Researcher: The binder covers a patch of strands, loops and helices on an EndoU domain-containing protein from Bacillus cereus. It is a nanobody, and both chains are numbered sequentially, without antibody-specific numbering.

The target is: MRRNRLIGFELEIKVLQVCEVNPENGVYRAKVKVGDQVKGAPSTFFPNDWSRTEVLKAIEEAYGNARFQAGSSNAYIGVTSNGMKIRMFLTPNRKIILAFPIYKR

The starting nanobody is: EVQLVESGGGLVQAGGSLGLSCSASGLTISTYSFGWYRQAPGKQREFVARITRDGDIMYADTVKGRFTISRDNAKNTVYLQMNSLKPEDTAVYYCSSSKPFSPYYWGQGTLVTVSS

Modelled complex:
């Protein structure tokens, strides 16, 4: 799901250009518009055929083996059983704030 | 045993059209997502189009508006209709199938040559 949540309404993410799709796992990079604003850099997305439940399962798998990314304040990288790398940002209490896949060929 | 077999490639003049087919055996396509990729000599394999099992469709910007991906579950076949072909569309075209958390399957490819 690429929809964003804002207080009082939903702001829709629109894919403008699909830049790359990893042929082994479906992770993709795309230029996007959020509302009326074009983002300056491509965003990375879980495969477009994954349900919300499948995304959460992958994040949970990666969280179970996540290791701190040296040089960051709160970034961790974990790996799913089928090799997808997921970057997660955690609170000090190890709650996930944000997670997204790492695009790599 | 899963097999994906592409067909429909050939030589076509610029501005022309070709229809590609990907016939699947050993799986029921209604539960899989499918994609088309292409590889020109000396280049990386690049994304062309994808249709999910739920019918959502994604195209590379370079083919949007000219190519159409579709599926026929009764024939267990996925299609790529290519219109307004350009010489830069020349490549070997590969069909792929995917399912979350499962290995991807690939066909052997079909050659499309677009002459100026």
């Amino acid at each position: 799901m690429r929809r964003n949540r804002l207080i009082g309404f939903e702001l829709e993410i629109k894919v403008l250009q699909v830049c790359e799709v990893n042929p082994e796992n479906g992770v993709y990079r795309a230029k996007v518009k959020v509302g009326d604003q074009v983002k300056g850099a491509p965003s990375t997305f879980f495969p477009n055929d994954w349900s919300r439940t499948e995304v959460l399962k992958a994040i949970e798998e990666a969280y179970g083996n996540a290791r701190f990314q040296a040089g960051s304040s709160n970034a961790y990288i974990g790996v799913t059983s089928n090799g997808m790398k997921i970057r997660m940002f955690l609170t000090p209490n190890r709650k996930i704030i944000l997670a997204f896949p790492i695009y790599k060929r | 045993e899963v097999q994906l077999v592409e067909s429909g490639g050939g030589l076509v003049q610029a501005g022309g059209s070709l229809g590609l087919s990907c016939s699947a055996s050993g799986l029921t396509i209604s539960t899989y997502s499918f994609g088309w990729y292409r590889q020109a000599p000396g280049k990386q394999r690049e994304f062309v189009a994808r249709i999910t099992r739920d019918g959502d469709i994604m195209y590379a910007d370079t083919v949007k508006g000219r190519f159409t991906i579709s599926r026929d579950n009764a024939k267990n076949t996925v299609y790529l209709q290519m219109n307004s072909l350009k010489p830069e569309d020349t490549a070997v075209y590969y069909c792929s199938s995917s399912k979350p958390f499962s290995p991807y399957y690939w066909g052997q490819g079909t050659l499309v040559t677009v002459s100026s």

How do they meet?

Modeller: All the structures and binding outcomes here are computed, and none is measured. The binder's CDR2 lies against target V18, Y28, N48 and D49, and reaches E54. Its CDR3 covers target W50, the helix carrying E54 and A58, and the loop from P23 to N25. CDR1 touches target D49, while the framework rests on Q17, V18, V21 and P23 and hydrogen-bonds to R105.

Researcher: What does F101V, in CDR3, do?

Modeller: By the model, it is less likely to bind than the start. The phenylalanine spans target W50, E54, K57 and A58. Valine keeps only W50 of these, though its backbone gains a hydrogen bond to N82, and binder Y104 loses touch with target E24. Valine seems too short to cover the helix.

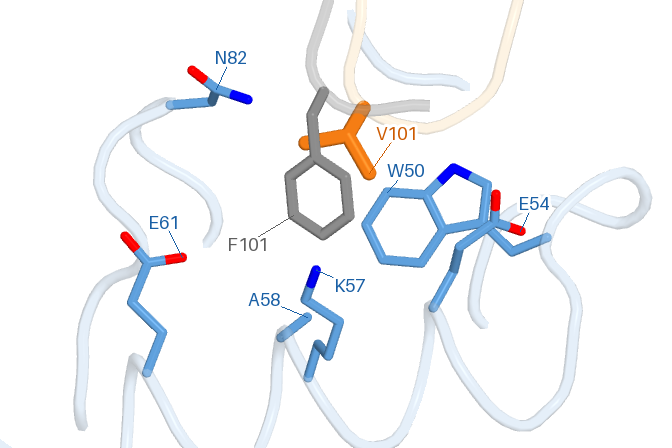
F101V beside target W50, E54, K57, A58, E61 and N82, with the old side chain gray, the new one orange and target residues blue. Each close-up shows one of several predicted models, with close polar atoms joined by dashes; only those that persist from model to model count as bonds in the text.

Researcher: What about R50H/P100Y, in CDR2 and CDR3?

Modeller: That design is far less likely to bind, the model says. Binder R50 has a hydrogen bond to target N48 and a salt bridge with D49, while P100 sits against W50 and E54. The variant has no reliable placement. Histidine is shorter and mostly uncharged, and tyrosine is much bulkier than proline, so either could be responsible.

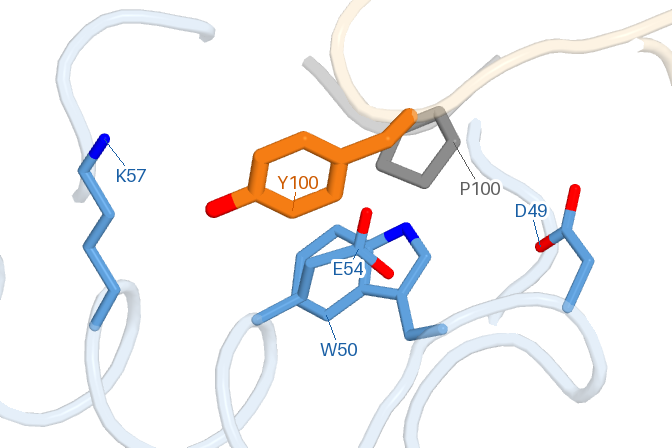
P100Y with target D49, W50, E54 and K57.

Researcher: And R53L, in CDR2?

Modeller: The predicted chance of binding drops sharply. Arginine hydrogen-bonds to the backbone of target D49 and pairs with the charge of E54. Leucine's side chain can do neither, and the model finds no convincing complex. A purely hydrophobic group may be ill suited to these acidic surroundings.

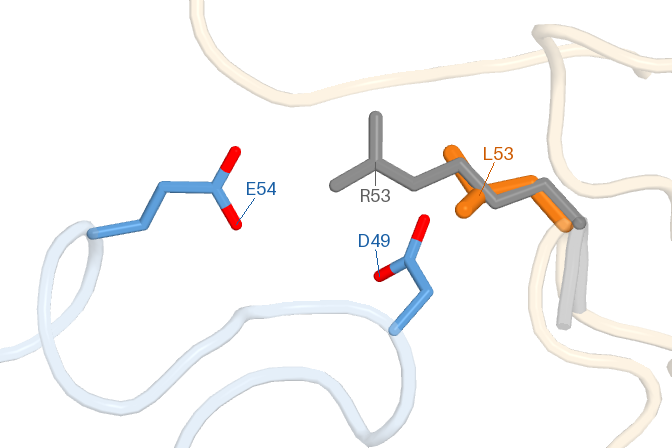
R53L laid onto the earlier design's pose, with target D49 and E54.

Researcher: How does S98T, in CDR3, compare with the start?

Modeller: It is less likely to bind, by the model. Serine only grazes target D49, and threonine has no consistent contact with the target. So small a change in contacts doesn't explain the result.

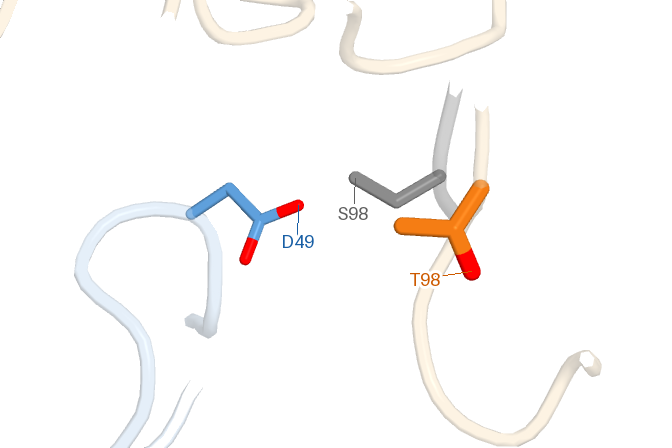
S98T near target D49.

Researcher: What happens with T52N, in CDR2?

Modeller: The model rates binding as less likely. Threonine rests against target N48 and D49. Asparagine stays on D49 but trades the packing on N48 for a hydrogen bond to its backbone. Close packing may be worth more here than that bond, since a polar group must shed water to form it.

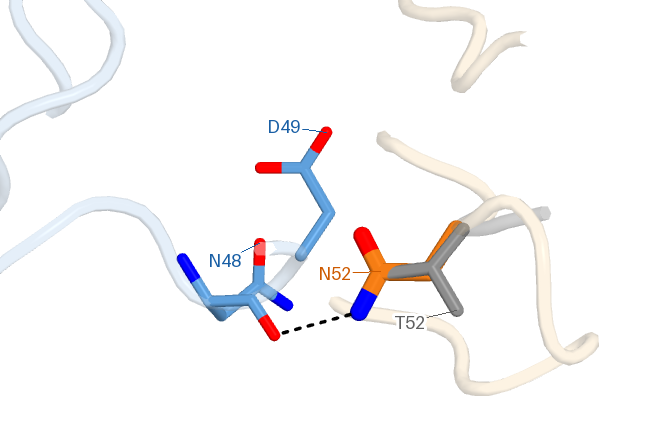
T52N with target N48 and D49.

Researcher: And the CDR2 pair D56T/M58L?

Modeller: Binding becomes much less likely in the model. Binder D56 has no lasting contact, whereas M58 lies across target V18, Y28 and N48. The variant's position on the target is uncertain. Branched leucine might fit less well than flexible methionine, but this design cannot separate the mutations.

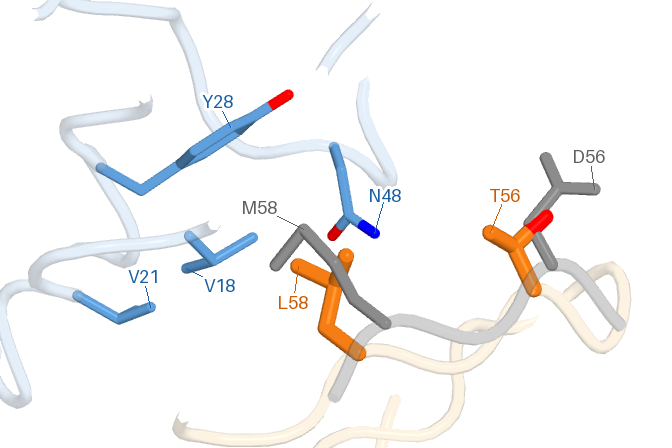
D56T/M58L with target V18, V21, Y28 and N48.

Researcher: What of S98V/F101Y, both in CDR3?

Modeller: By the model, this is less likely to bind than the start. It alters both the serine that skims target D49 and the ring covering W50 and the helix. No dependable arrangement emerges, so I can't tell whether valine's branching or tyrosine's added hydroxyl is the trouble.

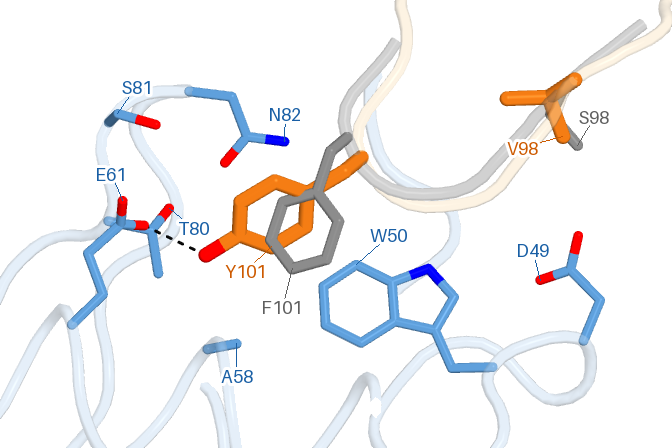
S98V/F101Y with target D49, W50, A58, E61, T80, S81 and N82.

Researcher: How does T52I/R53K, in CDR2, fare?

Modeller: It is more likely to bind, by the model, and becomes the best design so far. Isoleucine keeps threonine's packing on target N48 and D49, with more hydrophobic surface. Lysine stays positive but holds no steady contact, giving up arginine's bonds to D49 and E54. Those bonds therefore look dispensable here, and the failure of R53L may have more to do with losing charge or polarity. Neither mutation can take the credit alone, and both carry forward.

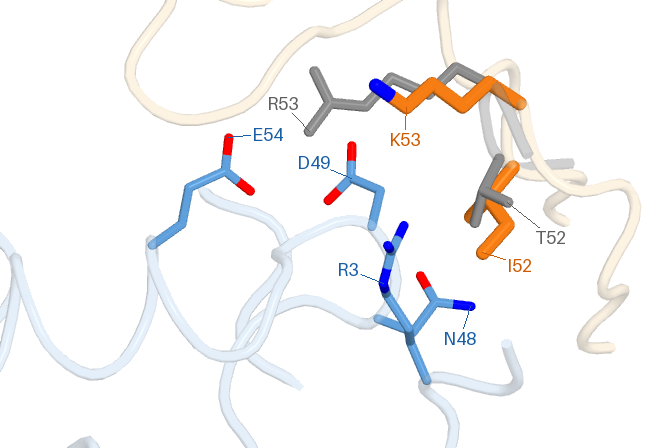
T52I/R53K with target R3, N48, D49 and E54.

Researcher: On that new background, what does D56E do?

Modeller: The modelled likelihood of binding is about the same, so it isn't kept. Aspartate now brushes target R2, and the longer glutamate reaches a salt bridge with R3. Charge pairs exposed to water often add little, which may be the case here.

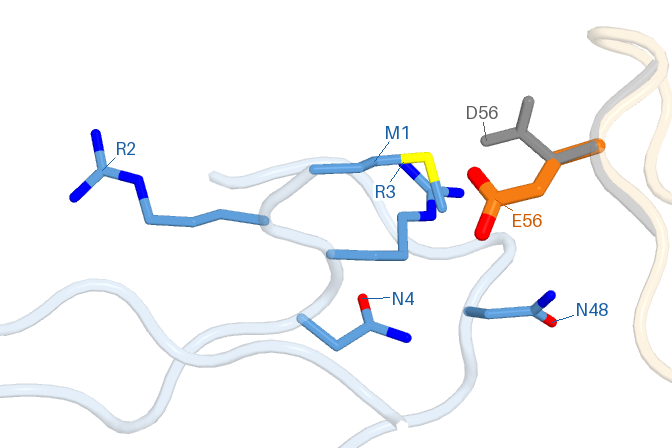
D56E with target M1, R2, R3, N4 and N48.

Researcher: And M58N?

Modeller: The model makes it far less likely to bind than the best design so far. Methionine's contacts with target V18, Y28 and N48 give way to a complex that can't be placed with confidence. A short polar amide is probably a poor partner for the valine and the tyrosine ring.

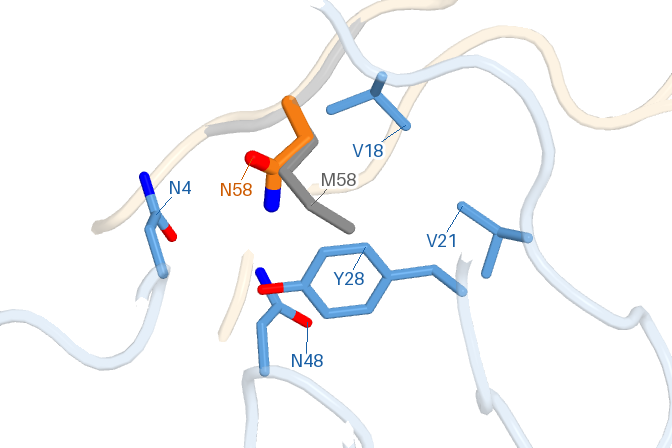
M58N laid onto the earlier design's pose, with target N4, V18, V21, Y28 and N48.

Researcher: What comes of D56N/P100L?

Modeller: That pair is much less likely to bind, by the model, and has no settled position on the target. Binder D56 hardly reaches target R2, while P100 presses against W50 and E54. The proline is the more obvious suspect, but the lost negative charge could also matter.

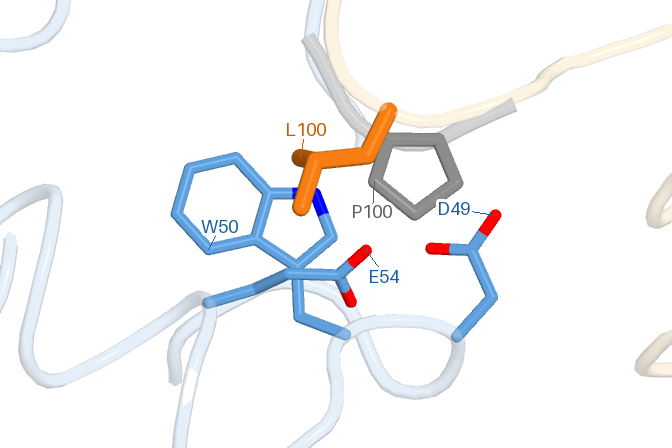
P100L laid onto the earlier design's pose, with target D49, W50 and E54.

Researcher: What about I52N/Y59I, in CDR2?

Modeller: Predicted binding becomes far less likely. Asparagine again swaps packing on target N48 for a hydrogen bond to its backbone, while staying against D49. Binder position 59 only skims target V18, before and after. The result agrees with T52N, though Y59I may contribute.

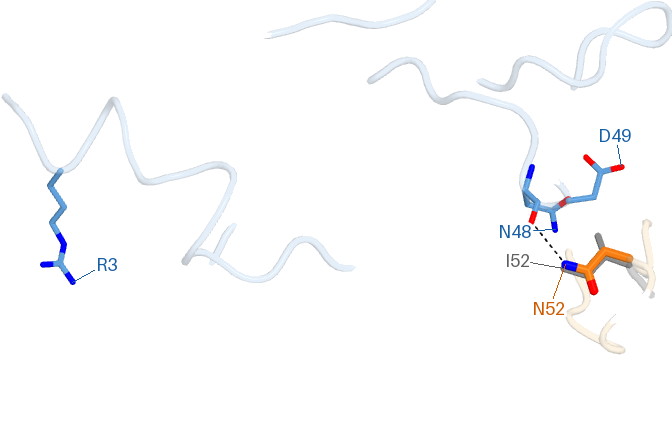
I52N with target R3, N48 and D49.

Researcher: And M58L by itself?

Modeller: It is less likely to bind than the best design so far, according to the model. Leucine touches the same target residues as methionine, V18, Y28 and N48, so the contacts alone don't explain it. Perhaps an unbranched, flexible chain follows this surface more closely.

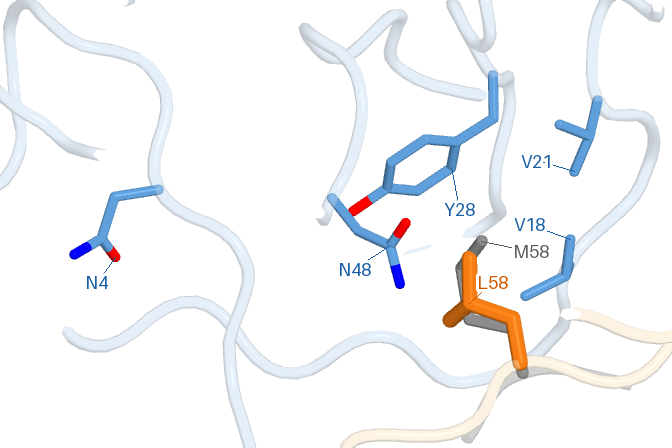
M58L with target N4, V18, V21, Y28 and N48.

Researcher: What does Y104F, in CDR3, do?

Modeller: The model finds it more likely to bind, and it joins T52I/R53K in the best design so far. The ring stays on target P23, E24 and N25 but loses its hydrogen bond to the G26 backbone. Elsewhere, binder Y37 gains a hydrogen bond to the backbone of target V21, P100 reaches target D49, and F101's backbone bonds to target N82. Removing the hydroxyl may let the whole interface settle more closely.

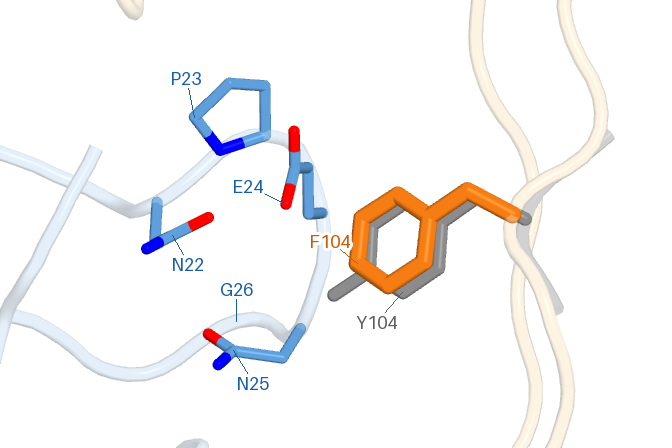
Y104F with target N22, P23, E24, N25 and G26.

Researcher: With that in place, how does Y59M do?

Modeller: It is about as likely to bind as before, by the model, and tyrosine stays. Either side chain makes only glancing contact with target V18, which may explain the tolerance. Binder F101 loses its backbone bond to target N82 at no evident cost.

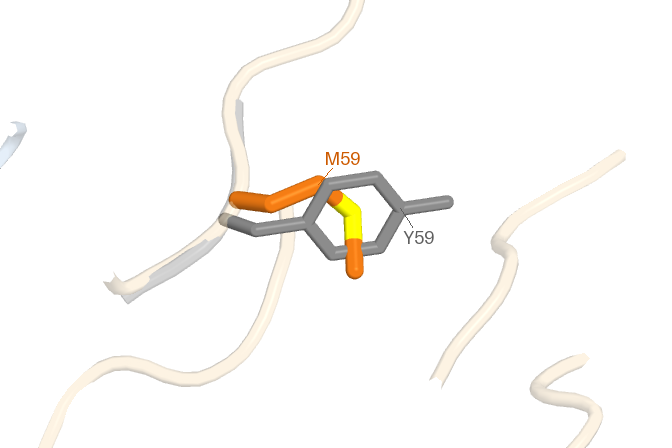
Y59M, with no target residue close enough to be drawn.

Researcher: And F104L?

Modeller: Binding is far less likely in the model. Phenylalanine covers target P23, E24 and N25, whereas leucine holds only E24. The bonds from binder Y37 to target V21 and from binder F101 to target N82 also disappear. This loop seems to need a broad, flat ring, which tyrosine and phenylalanine both supply.

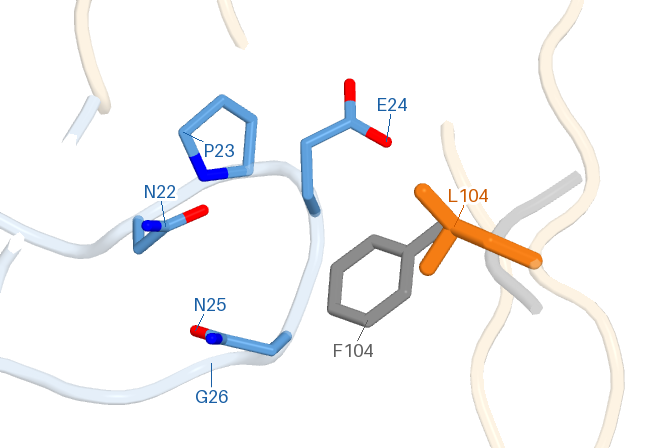
F104L with target N22, P23, E24, N25 and G26.

Researcher: What happens with P100L alone?

Modeller: Its predicted chance of binding falls steeply. Proline nestles against target D49, W50 and E54, and with leucine the model cannot settle on a complex. Proline is compact and restricts the backbone, so it may both fit the space and shape CDR3. This mutation could be enough to account for the D56N/P100L result.

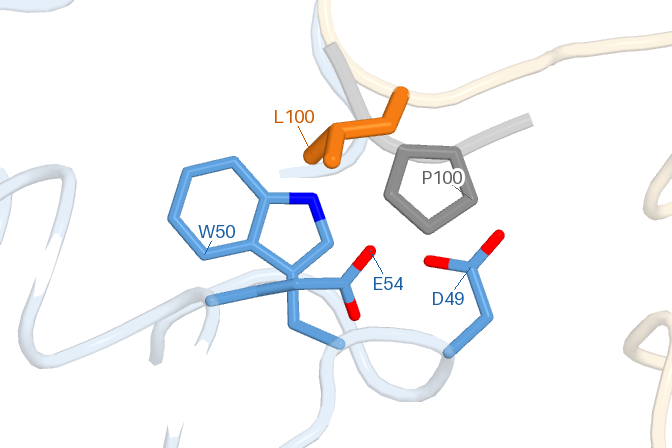
P100L with target D49, W50 and E54.

Researcher: And P100S/F101V?

Modeller: By the model, that design is much less likely to bind. Serine replaces proline's packing with hydrogen bonds to target E54 and, through backbone, to W50. Valine retains W50 but loses E54, A58 and the bond to N82, and binder Y37 lets go of target V21. The new polar contacts apparently can't make up for the lost packing, though each mutation's share is unclear.

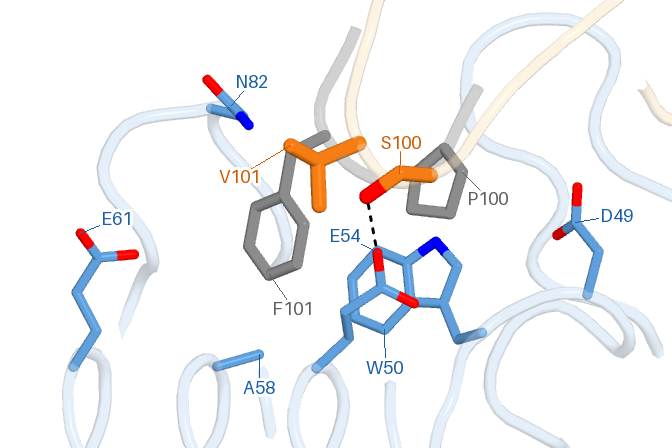
P100S/F101V with target D49, W50, E54, A58, E61 and N82.

Researcher: What does S33Q, in CDR1, do?

Modeller: It leaves the design less likely to bind, in the model's estimate. Serine both touches target D49 and hydrogen-bonds to it. Glutamine keeps the contact but not the bond, perhaps because it is too long to aim its amide at the carboxylate.

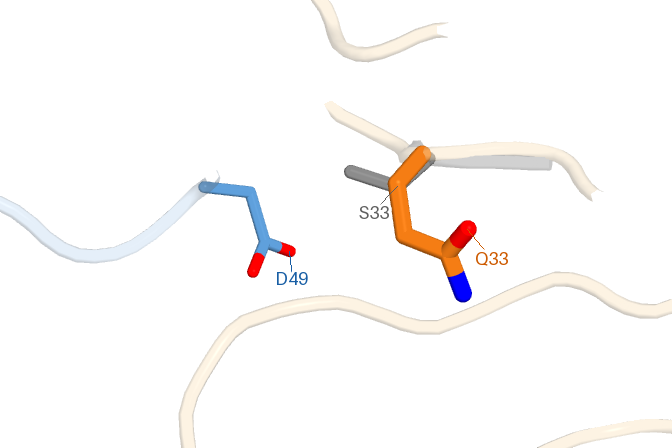
S33Q with target D49.

Researcher: Which design is best overall?

Modeller: The one carrying T52I/R53K/Y104F. By the model, it is far more likely to bind than the start, although its interface is predicted with only moderate confidence.

Its sequence is: EVQLVESGGGLVQAGGSLGLSCSASGLTISTYSFGWYRQAPGKQREFVARIIKDGDIMYADTVKGRFTISRDNAKNTVYLQMNSLKPEDTAVYYCSSSKPFSPFYWGQGTLVTVSS

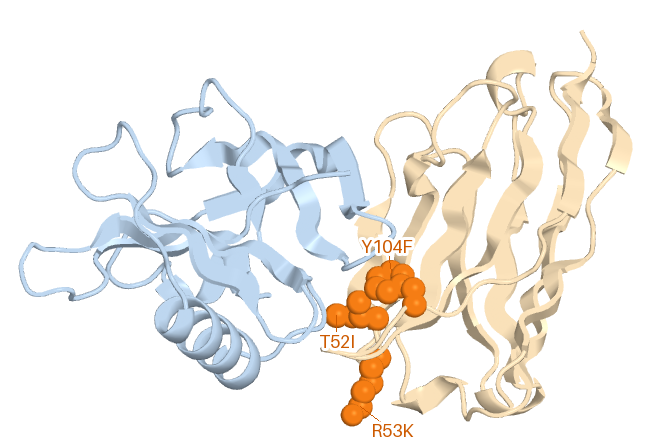
The whole final complex, with the target pale blue, the binder pale orange and the side chains that differ from the start as orange spheres.

Researcher: So what does this target want from a binder?

Modeller: The predictions favor well-fitted packing around a polar anchor at target D49. That aspartate takes a hydrogen bond from small binder S33 and a salt bridge from R50, with I52 packed alongside. Binder position 53 does well as lysine when paired with that isoleucine. Target V18 and Y28 suit methionine at binder 58. Target W50 and the neighbouring helix suit proline at 100 and phenylalanine at 101, and the P23 loop suits phenylalanine at 104. Framework Y37, R45, F47, D61 and W106 complete the interface, though their preferences are untested.

Binder 56 accepts glutamate and 59 accepts methionine, with no predicted gain. The predictions argue against leucine at 53, asparagine at 52, a branched residue at 98, replacing M58 or P100, and shrinking the rings at 101 and 104. Above all, they discourage giving up close packing for an extra hydrogen bond.